A minibinder against the transcription antitermination factor NusG

The binder covers a patch of Mangrovibacterium NusG made of a short helix, a neighbouring strand and the loops around them. The surface mixes aromatic and aliphatic side chains with exposed backbone and a few charges. The effects described here, like the structures behind them, are a model's predictions: plausible, but not verified by experiment.

The target sequence, possibly a single domain of the protein, is: MKWYAVYVKAKHERKVFEMLQRRDIEAYLPLRKVVRQWSDRKKTVEEPLIRGYLFVRIDIRRYYETISVPGIINFVRFDNRPAIIPEHQINDLKLFLKNDIPGLEVTNERIKKGQLVKIRTGAFANFIGEISELRGRKRLLIRIDQLGCIIHADLGSNQVELIEAVEIERFGK

The 79-residue starting binder is: QSIEEEILKVMIEAFADYLNISPSDIKKELESIAEKVKDPSDLFEEAIELAKKNKSKGNKEVIEKLESMRDFYKEAEKQ

Predicted structure:
Amino acid sequence: MKWYAVYVKAKHERKVFEMLQRRDIEAYLPLRKVVRQWSDRKKTVEEPLIRGYLFVRIDIRRYYETISVPGIINFVRFDNRPAIIPEHQINDLKLFLKNDIPGLEVTNERIKKGQLVKIRTGAFANFIGEISELRGRKRLLIRIDQLGCIIHADLGSNQVELIEAVEIERFGK
Amino acid sequence: QSIEEEILKVMIEAFADYLNISPSDIKKELESIAEKVKDPSDLFEEAIELAKKNKSKGNKEVIEKLESMRDFYKEAEKQ
Repeated sequence: MKWYAVYVKAKHERKVFEMLQRRDIEAYLPLRKVVRQWSDRKKTVEEPLIRGYLFVRIDIRRYYETISVPGIINFVRFDNRPAIIPEHQINDLKLFLKNDIPGLEVTNERIKKGQLVKIRTGAFANFIGEISELRGRKRLLIRIDQLGCIIHADLGSNQVELIEAVEIERFGK
Repeated sequence: QSIEEEILKVMIEAFADYLNISPSDIKKELESIAEKVKDPSDLFEEAIELAKKNKSKGNKEVIEKLESMRDFYKEAEKQ
């Protein structure tokens, strides 16, 4: 069982997600909360974070069953094969959205490789991730190379500790 | 039941869903092609060419889906 990304018909993300669930295919559709102002009140709605994509957790032998779902166009590909998304990236994304991490943005622009840190304070204490500076602000990044996108968010006032690659191997277990 | 039957079913659904073709009409055409070819790889190639001839919106999506299935089938057959 591994995570894959699928790319879907525009504005069909929720419909495809529901069809996957009815077929007992484990799926994840990242949704972000957006507050919309009405004349006399605010309304919170959820919208896809990464438009046109969602994730499925399957044994690859279910490939034909998965791709047959109406609205799925294709698996995201890497080296002419369905691209495997590391599970830690899925978990990191779930953590970002569960905790309403501030300033969450998605970009297809290139961001220079940043520094690896351990977060020391707040809801993300002990989280290991990449930070980079964008427009004078430090941003916590999730690089999903297979999608060619970066999800990034405001680090805020959280304290961080720089981590060298050797230390990451010690903590990656 | 067979992998060939599953492939044909997915092809019919892809053409009907993305190219707005009657499922019964496309089924007839794809089944005729399947009778002429011996290998599912050749069926994919013929189906891709059929999709290319249809200039409707969505033909790129069908072509991409068919190419993905063909490539997956070829990889699975390599043993």

At the start, binder helices 1 and 4 form the interface. Ile3, Glu6 and Ile7 of helix 1 lie against target Tyr64, which Met69 and Phe72 of helix 4 also touch. Each mutant is made from the best design so far, the incumbent, and compared with it.

With E64R, the complex is predicted to be more tightly bound. Binder Glu64, in helix 4, only brushes target Ile73 and Asn74, and the arginine only brushes Ile73. Binder Lys65 also stops packing against target Ile67. These contacts do not explain the gain, though the reversal of charge may contribute. E64R becomes the incumbent.

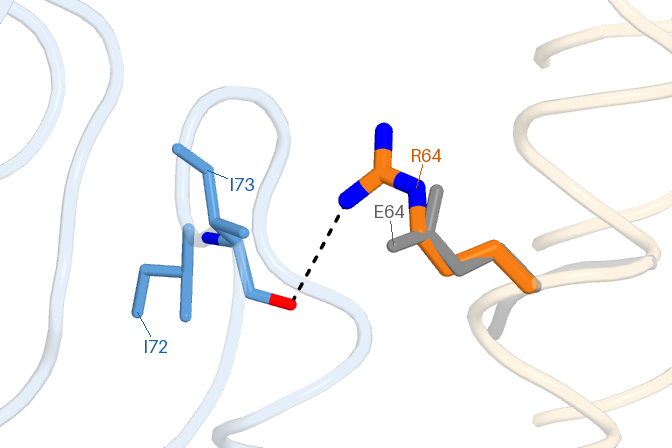
E64R near target Ile72 and Ile73, with the old binder laid onto the new pose; in close-ups the old side chain is gray, the new one orange and the target's residues blue. Each close-up shows one of several predicted models, with close polar atoms joined by dashes; only those that persist from model to model count as bonds in the text.

Next to the incumbent, the K65S mutant is predicted to bind far worse. Binder Lys65, in helix 4, hydrogen bonds to the backbone of target Ile67, Val69 and Ile72 and rests against target Ser68. With serine, the model cannot place the binder reliably. Serine is probably too short to reach the backbone carbonyls that accept bonds from the lysine's amino group.

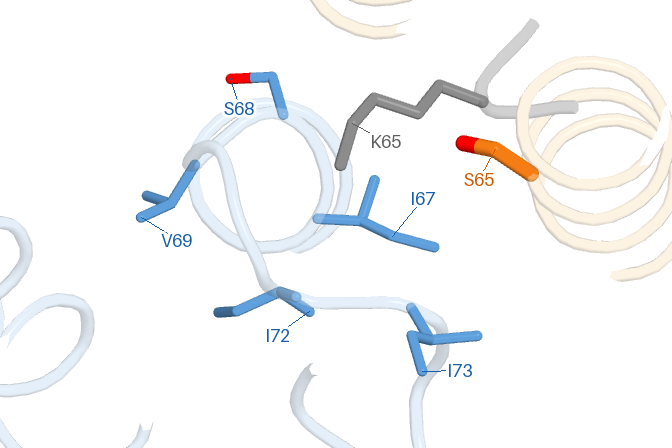
K65S with target Ile67, Ser68, Val69, Ile72 and Ile73.

The predicted outcome of V10T with F44L is a large loss in engagement of the target. Binder Val10 in helix 1 sits against target Tyr64, and Phe44 in helix 3 grazes it. The mutant has no dependable binding mode. A new hydroxyl and a missing aromatic ring could each disturb the nonpolar surroundings of Tyr64, and this pair cannot separate them.

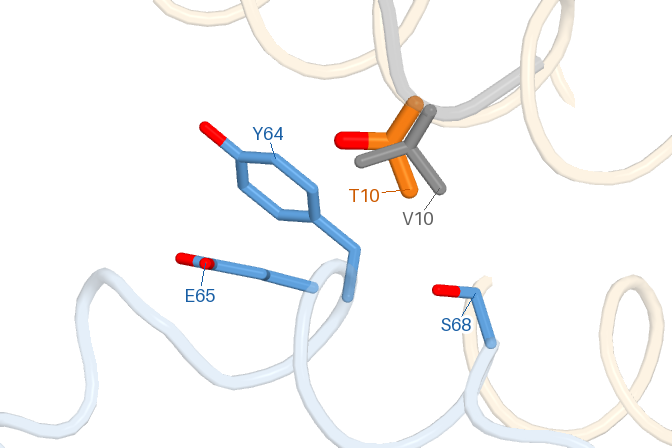
V10T with target Tyr64, Glu65 and Ser68.

Per the model, Y73I moves binding sharply downward. Binder Tyr73, in helix 4, has only a glancing contact with target Tyr64, yet the mutant's placement becomes uncertain. So light a contact hardly accounts for the loss. The ring may support neighbouring binder side chains, and the β-branched isoleucine may sit poorly in the helix.

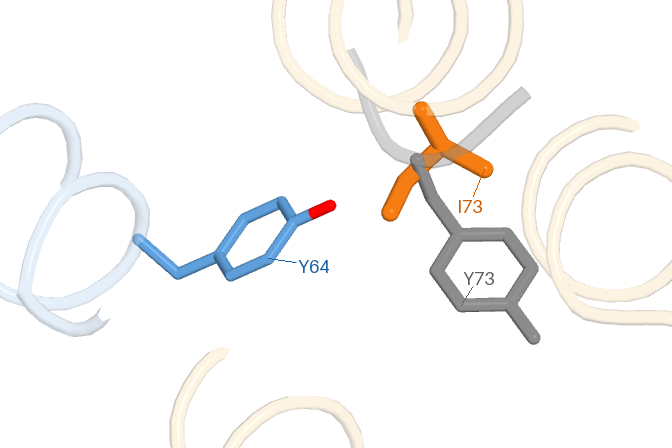
Y73I beside target Tyr64.

As far as predicted binding goes, E6L is about neutral. In the incumbent, binder Glu6 of helix 1 lies close to the like charge of target Glu65. Leucine removes that pairing and makes a packing contact with Glu65. The repulsion presumably costs little, perhaps because water screens it. The incumbent stays.

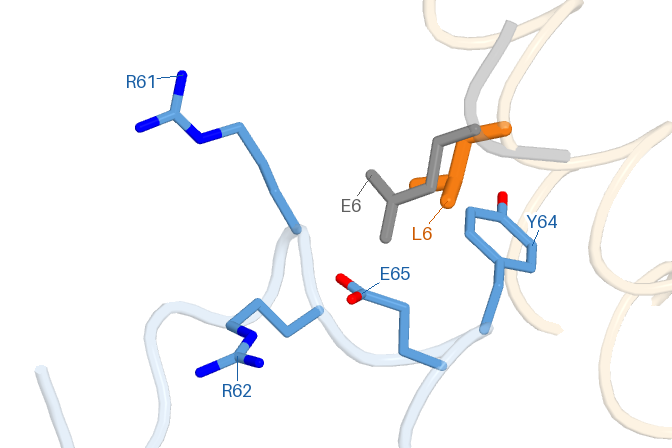
E6L among target Arg61, Arg62, Tyr64 and Glu65.

For V10T alone, the predicted change in binding is a decrease. The binder's valine rests on target Tyr64, whereas the threonine mutant finds no reliable position. The two side chains are nearly the same shape, so the likely cause is a hydroxyl where the site prefers a methyl group. The drop is smaller than with F44L included, suggesting that Phe44 also contributes.

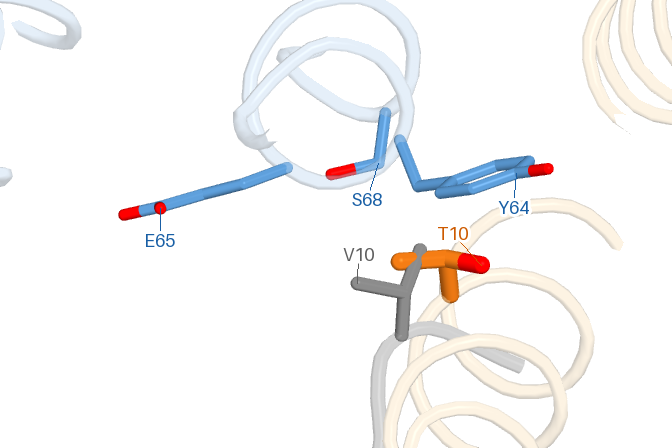
V10T on its own, with target Tyr64, Glu65 and Ser68.

With P40I and F72H together, the modelled complex seems far more loosely bound. Binder Pro40, in helix 3, has no lasting contact with the target, while Phe72 in helix 4 nestles among target Ile60, Tyr63, Tyr64 and Pro82. The mutant cannot be placed with confidence. A polar histidine plausibly suits that hydrophobic pocket poorly, but losing the proline could also alter the binder's fold.

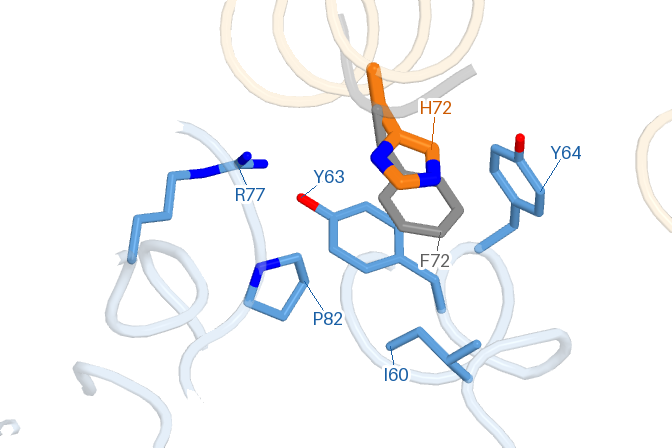
F72H with target Ile60, Tyr63, Tyr64, Arg77 and Pro82, the mutant laid onto the earlier design's pose.

Compared with the incumbent, the A14M mutant is expected to bind far better. Binder Ala14, in helix 1, makes no consistent target contact, but methionine reaches target Ser68. Binder Tyr18, one turn along, also gains a hydrogen bond to the backbone of that serine. The long, flexible side chain probably fills a gap and settles this end of the helix. A14M joins E64R in the incumbent.

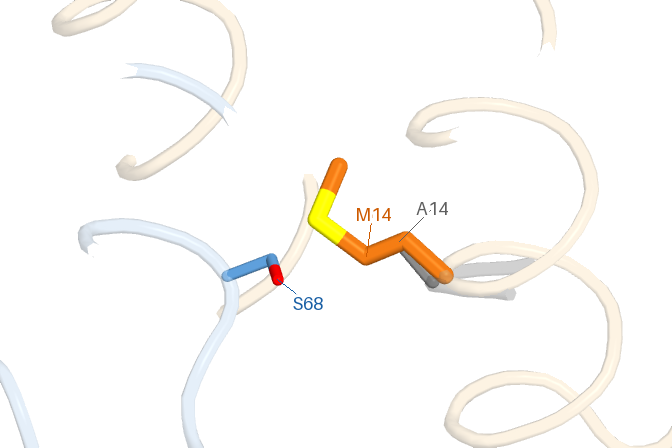
A14M beside target Ser68.

The computed outcome of M14S with Y18D is a large loss. In helix 1, binder Met14 lies against target Ser68, while Tyr18 bonds to that residue's backbone and covers target Pro70. No trustworthy arrangement emerges for the mutant. Both replacements are short and polar and probably leave this patch uncovered, though their separate shares are unknown.

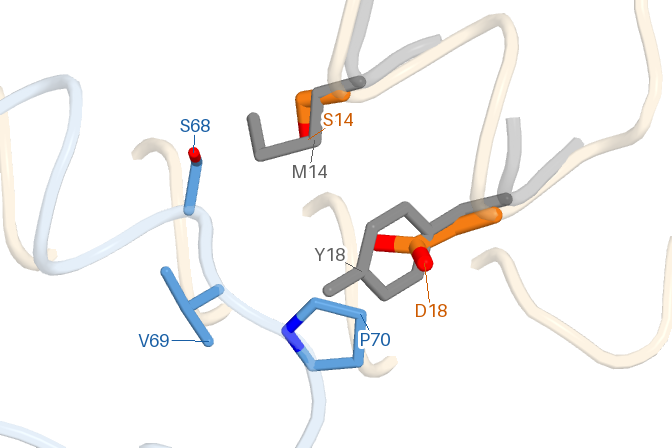
M14S and Y18D with target Ser68, Val69 and Pro70, the mutant laid onto the earlier design's pose.

After Y73M and E75Q, both in helix 4, modelled binding moves downward. Methionine keeps the faint contact that binder Tyr73 has with target Tyr64. Binder Glu75 leans on target Arg81 and forms a salt bridge with it, whereas glutamine hydrogen bonds to the backbone of target Asn80. Binder Ser68 also loses its bond to target Tyr63. The missing salt bridge is a reasonable suspect, but so is the missing aromatic ring.

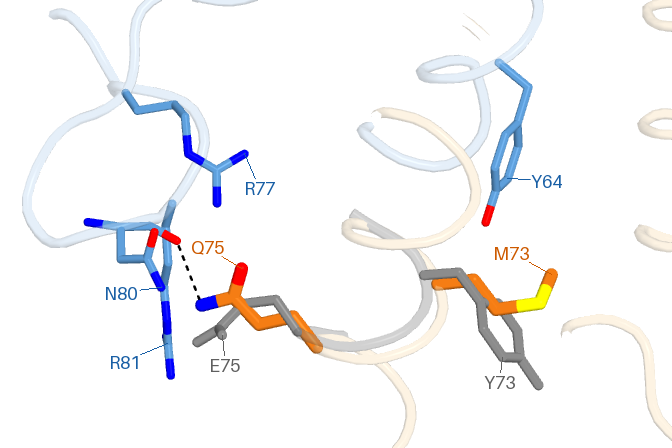
Y73M and E75Q with target Tyr64, Arg77, Asn80 and Arg81.

For predicted binding, K65R is strongly detrimental. Arginine keeps binder Lys65's hydrogen bonds to the backbone of target Ile67, Val69 and Ile72, but not its packing against Ile67. Binder Met14 also loses touch with target Ser68, and binder Glu75 no longer packs against target Arg81. The broad guanidinium group may nudge the binder out of position. Since serine also fares badly, the site seems to need both the reach and the compact tip of lysine.

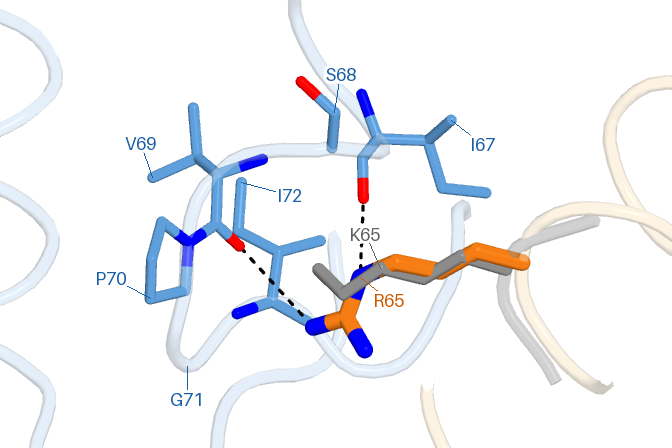
K65R against the target stretch from Ile67 to Ile72.

E6Q brings essentially no change in predicted binding. Glutamine removes the like-charge pairing of binder Glu6 with target Glu65 and hydrogen bonds to the backbone of target Arg61. Elsewhere, binder Glu61 loses its salt bridge to target Lys9. With acidic, nonpolar and amide side chains all faring alike, position 6 appears tolerant. The incumbent is kept.

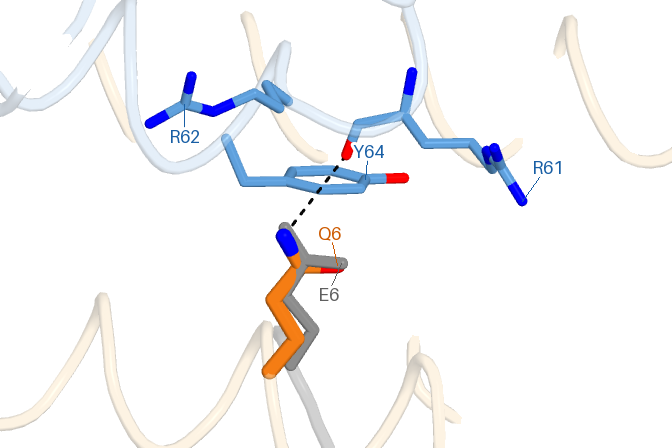
E6Q with target Arg61, Arg62 and Tyr64.

With K65R and F72H combined in helix 4, the complex is predicted to be far more loosely bound. Arginine retains the lysine's backbone bonds but lies against target Ser68 instead of Ile67. Histidine touches the same target residues as phenylalanine (Ile60, Tyr63, Tyr64 and Pro82), and binder Tyr73 settles onto target Tyr64. Keeping the contact partners evidently does not guarantee a good fit. K65R alone already gives a large loss, so the cost of F72H remains unresolved.

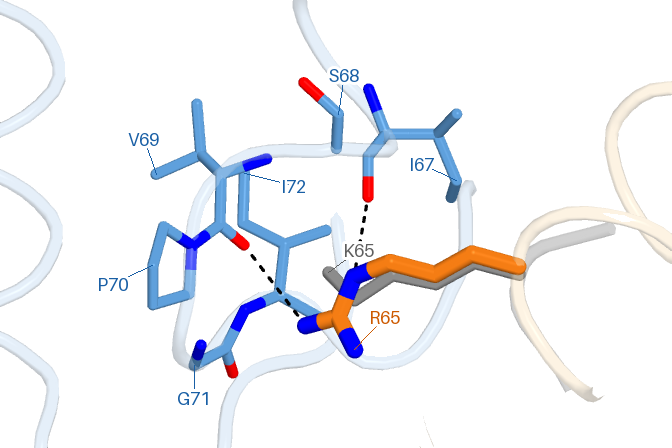
K65R from the double mutant, with target Ile67 through Ile72.

Relative to the incumbent, the E61Y mutant is predicted to bind far worse. Binder Glu61, in helix 4, forms a salt bridge with target Lys9, while tyrosine finds no stable partner. Binder Tyr18 also loses its bond to the backbone of target Ser68, and binder Phe44 its packing against target Tyr64. E6Q loses the same salt bridge without evident cost, so wider disturbance by the bulky ring may matter more.

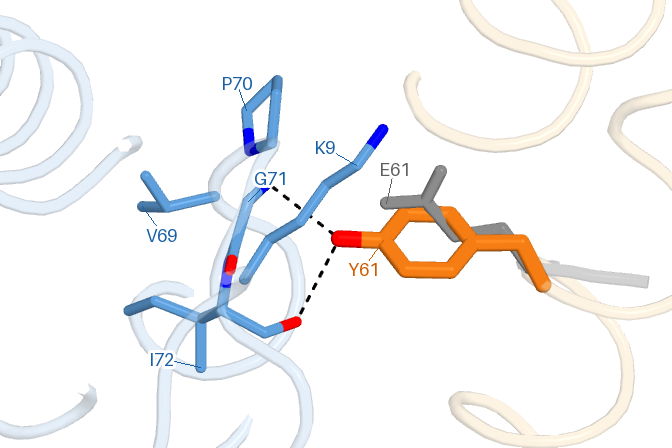
E61Y with target Lys9 and Val69 through Ile72.

The modelled outcome of S68N is little or no change. Binder Ser68, in helix 4, hydrogen bonds to target Tyr63 and Asn74. Asparagine lies against target Ile67 and Asn74 and bonds to the backbone of target Ile73, while its own backbone bonds to Tyr63. Binder Met69 gains contact with target Ser68, and binder Gln79 a bond to target Arg81. The cost of burying a polar amide may offset these additions, and the mutant is not retained.

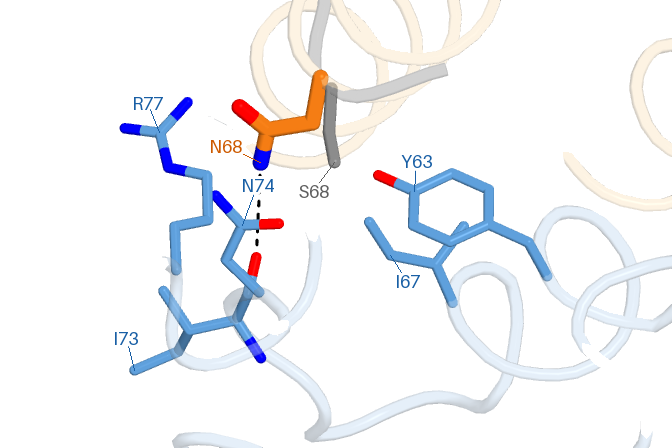
S68N with target Tyr63, Ile67, Ile73, Asn74 and Arg77.

Per the model, L30I with S68L moves binding upward. Binder position 30, in helix 2, has no regular target contact with either side chain. Leu68 trades the serine's hydrogen bonds for packing against target Ile67 and Asn74. Binder Val10 now reaches target Glu65, Met69 reaches target Ser68, and Arg64 bonds to the backbone of target Ile72. Binder Glu61 loses its salt bridge to target Lys9, and Glu75 its packing against target Arg81. Nonpolar filling at 68 is a plausible source of the gain, but an indirect effect of L30I cannot be excluded. Both substitutions are kept.

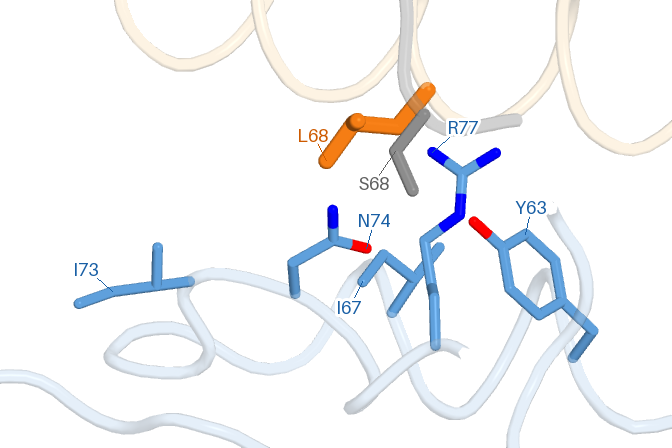
S68L with target Tyr63, Ile67, Ile73, Asn74 and Arg77.

The best design overall carries A14M, L30I, E64R and S68L. It is predicted to bind far better than the start, and its interface is modelled with confidence.

Its sequence is: QSIEEEILKVMIEMFADYLNISPSDIKKEIESIAEKVKDPSDLFEEAIELAKKNKSKGNKEVIRKLELMRDFYKEAEKQ

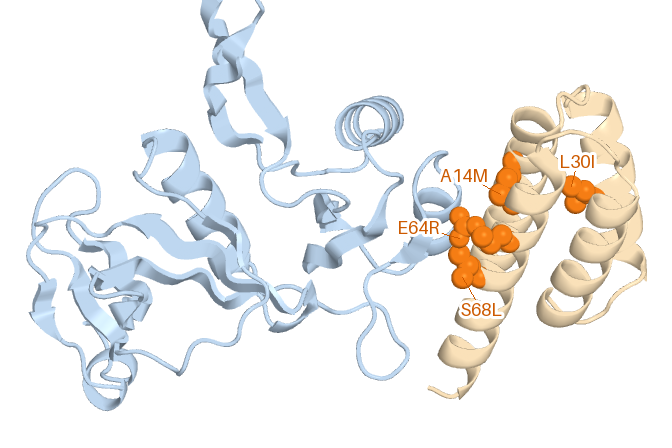
The whole final complex, with the target pale blue, the binder pale orange and the side chains that differ from the start as orange spheres.

The predictions favor a binder that surrounds target Tyr64 with nonpolar and aromatic side chains, here Ile3, Ile7, Val10, Phe44, Met69, Phe72 and Tyr73. They favor lysine at binder position 65 to meet the backbone of target Ile67, Val69 and Ile72, and a long nonpolar side chain at 14 over target Ser68, with Tyr18 alongside. Arginine is preferred to glutamate at 64, and leucine at 68 is favored in company with Ile30. Phe72 in its hydrophobic pocket and Glu75 opposite target Arg81 look worth keeping, although neither is changed alone. Binder position 6 has room to vary.

The predictions disfavor serine or arginine at binder position 65, a polar threonine at 10, isoleucine at 73, a bulky tyrosine at 61, and short polar residues at 14 and 18 together. Beyond Lys65's bonds to the target backbone, close nonpolar packing appears to count for more than extra hydrogen bonds.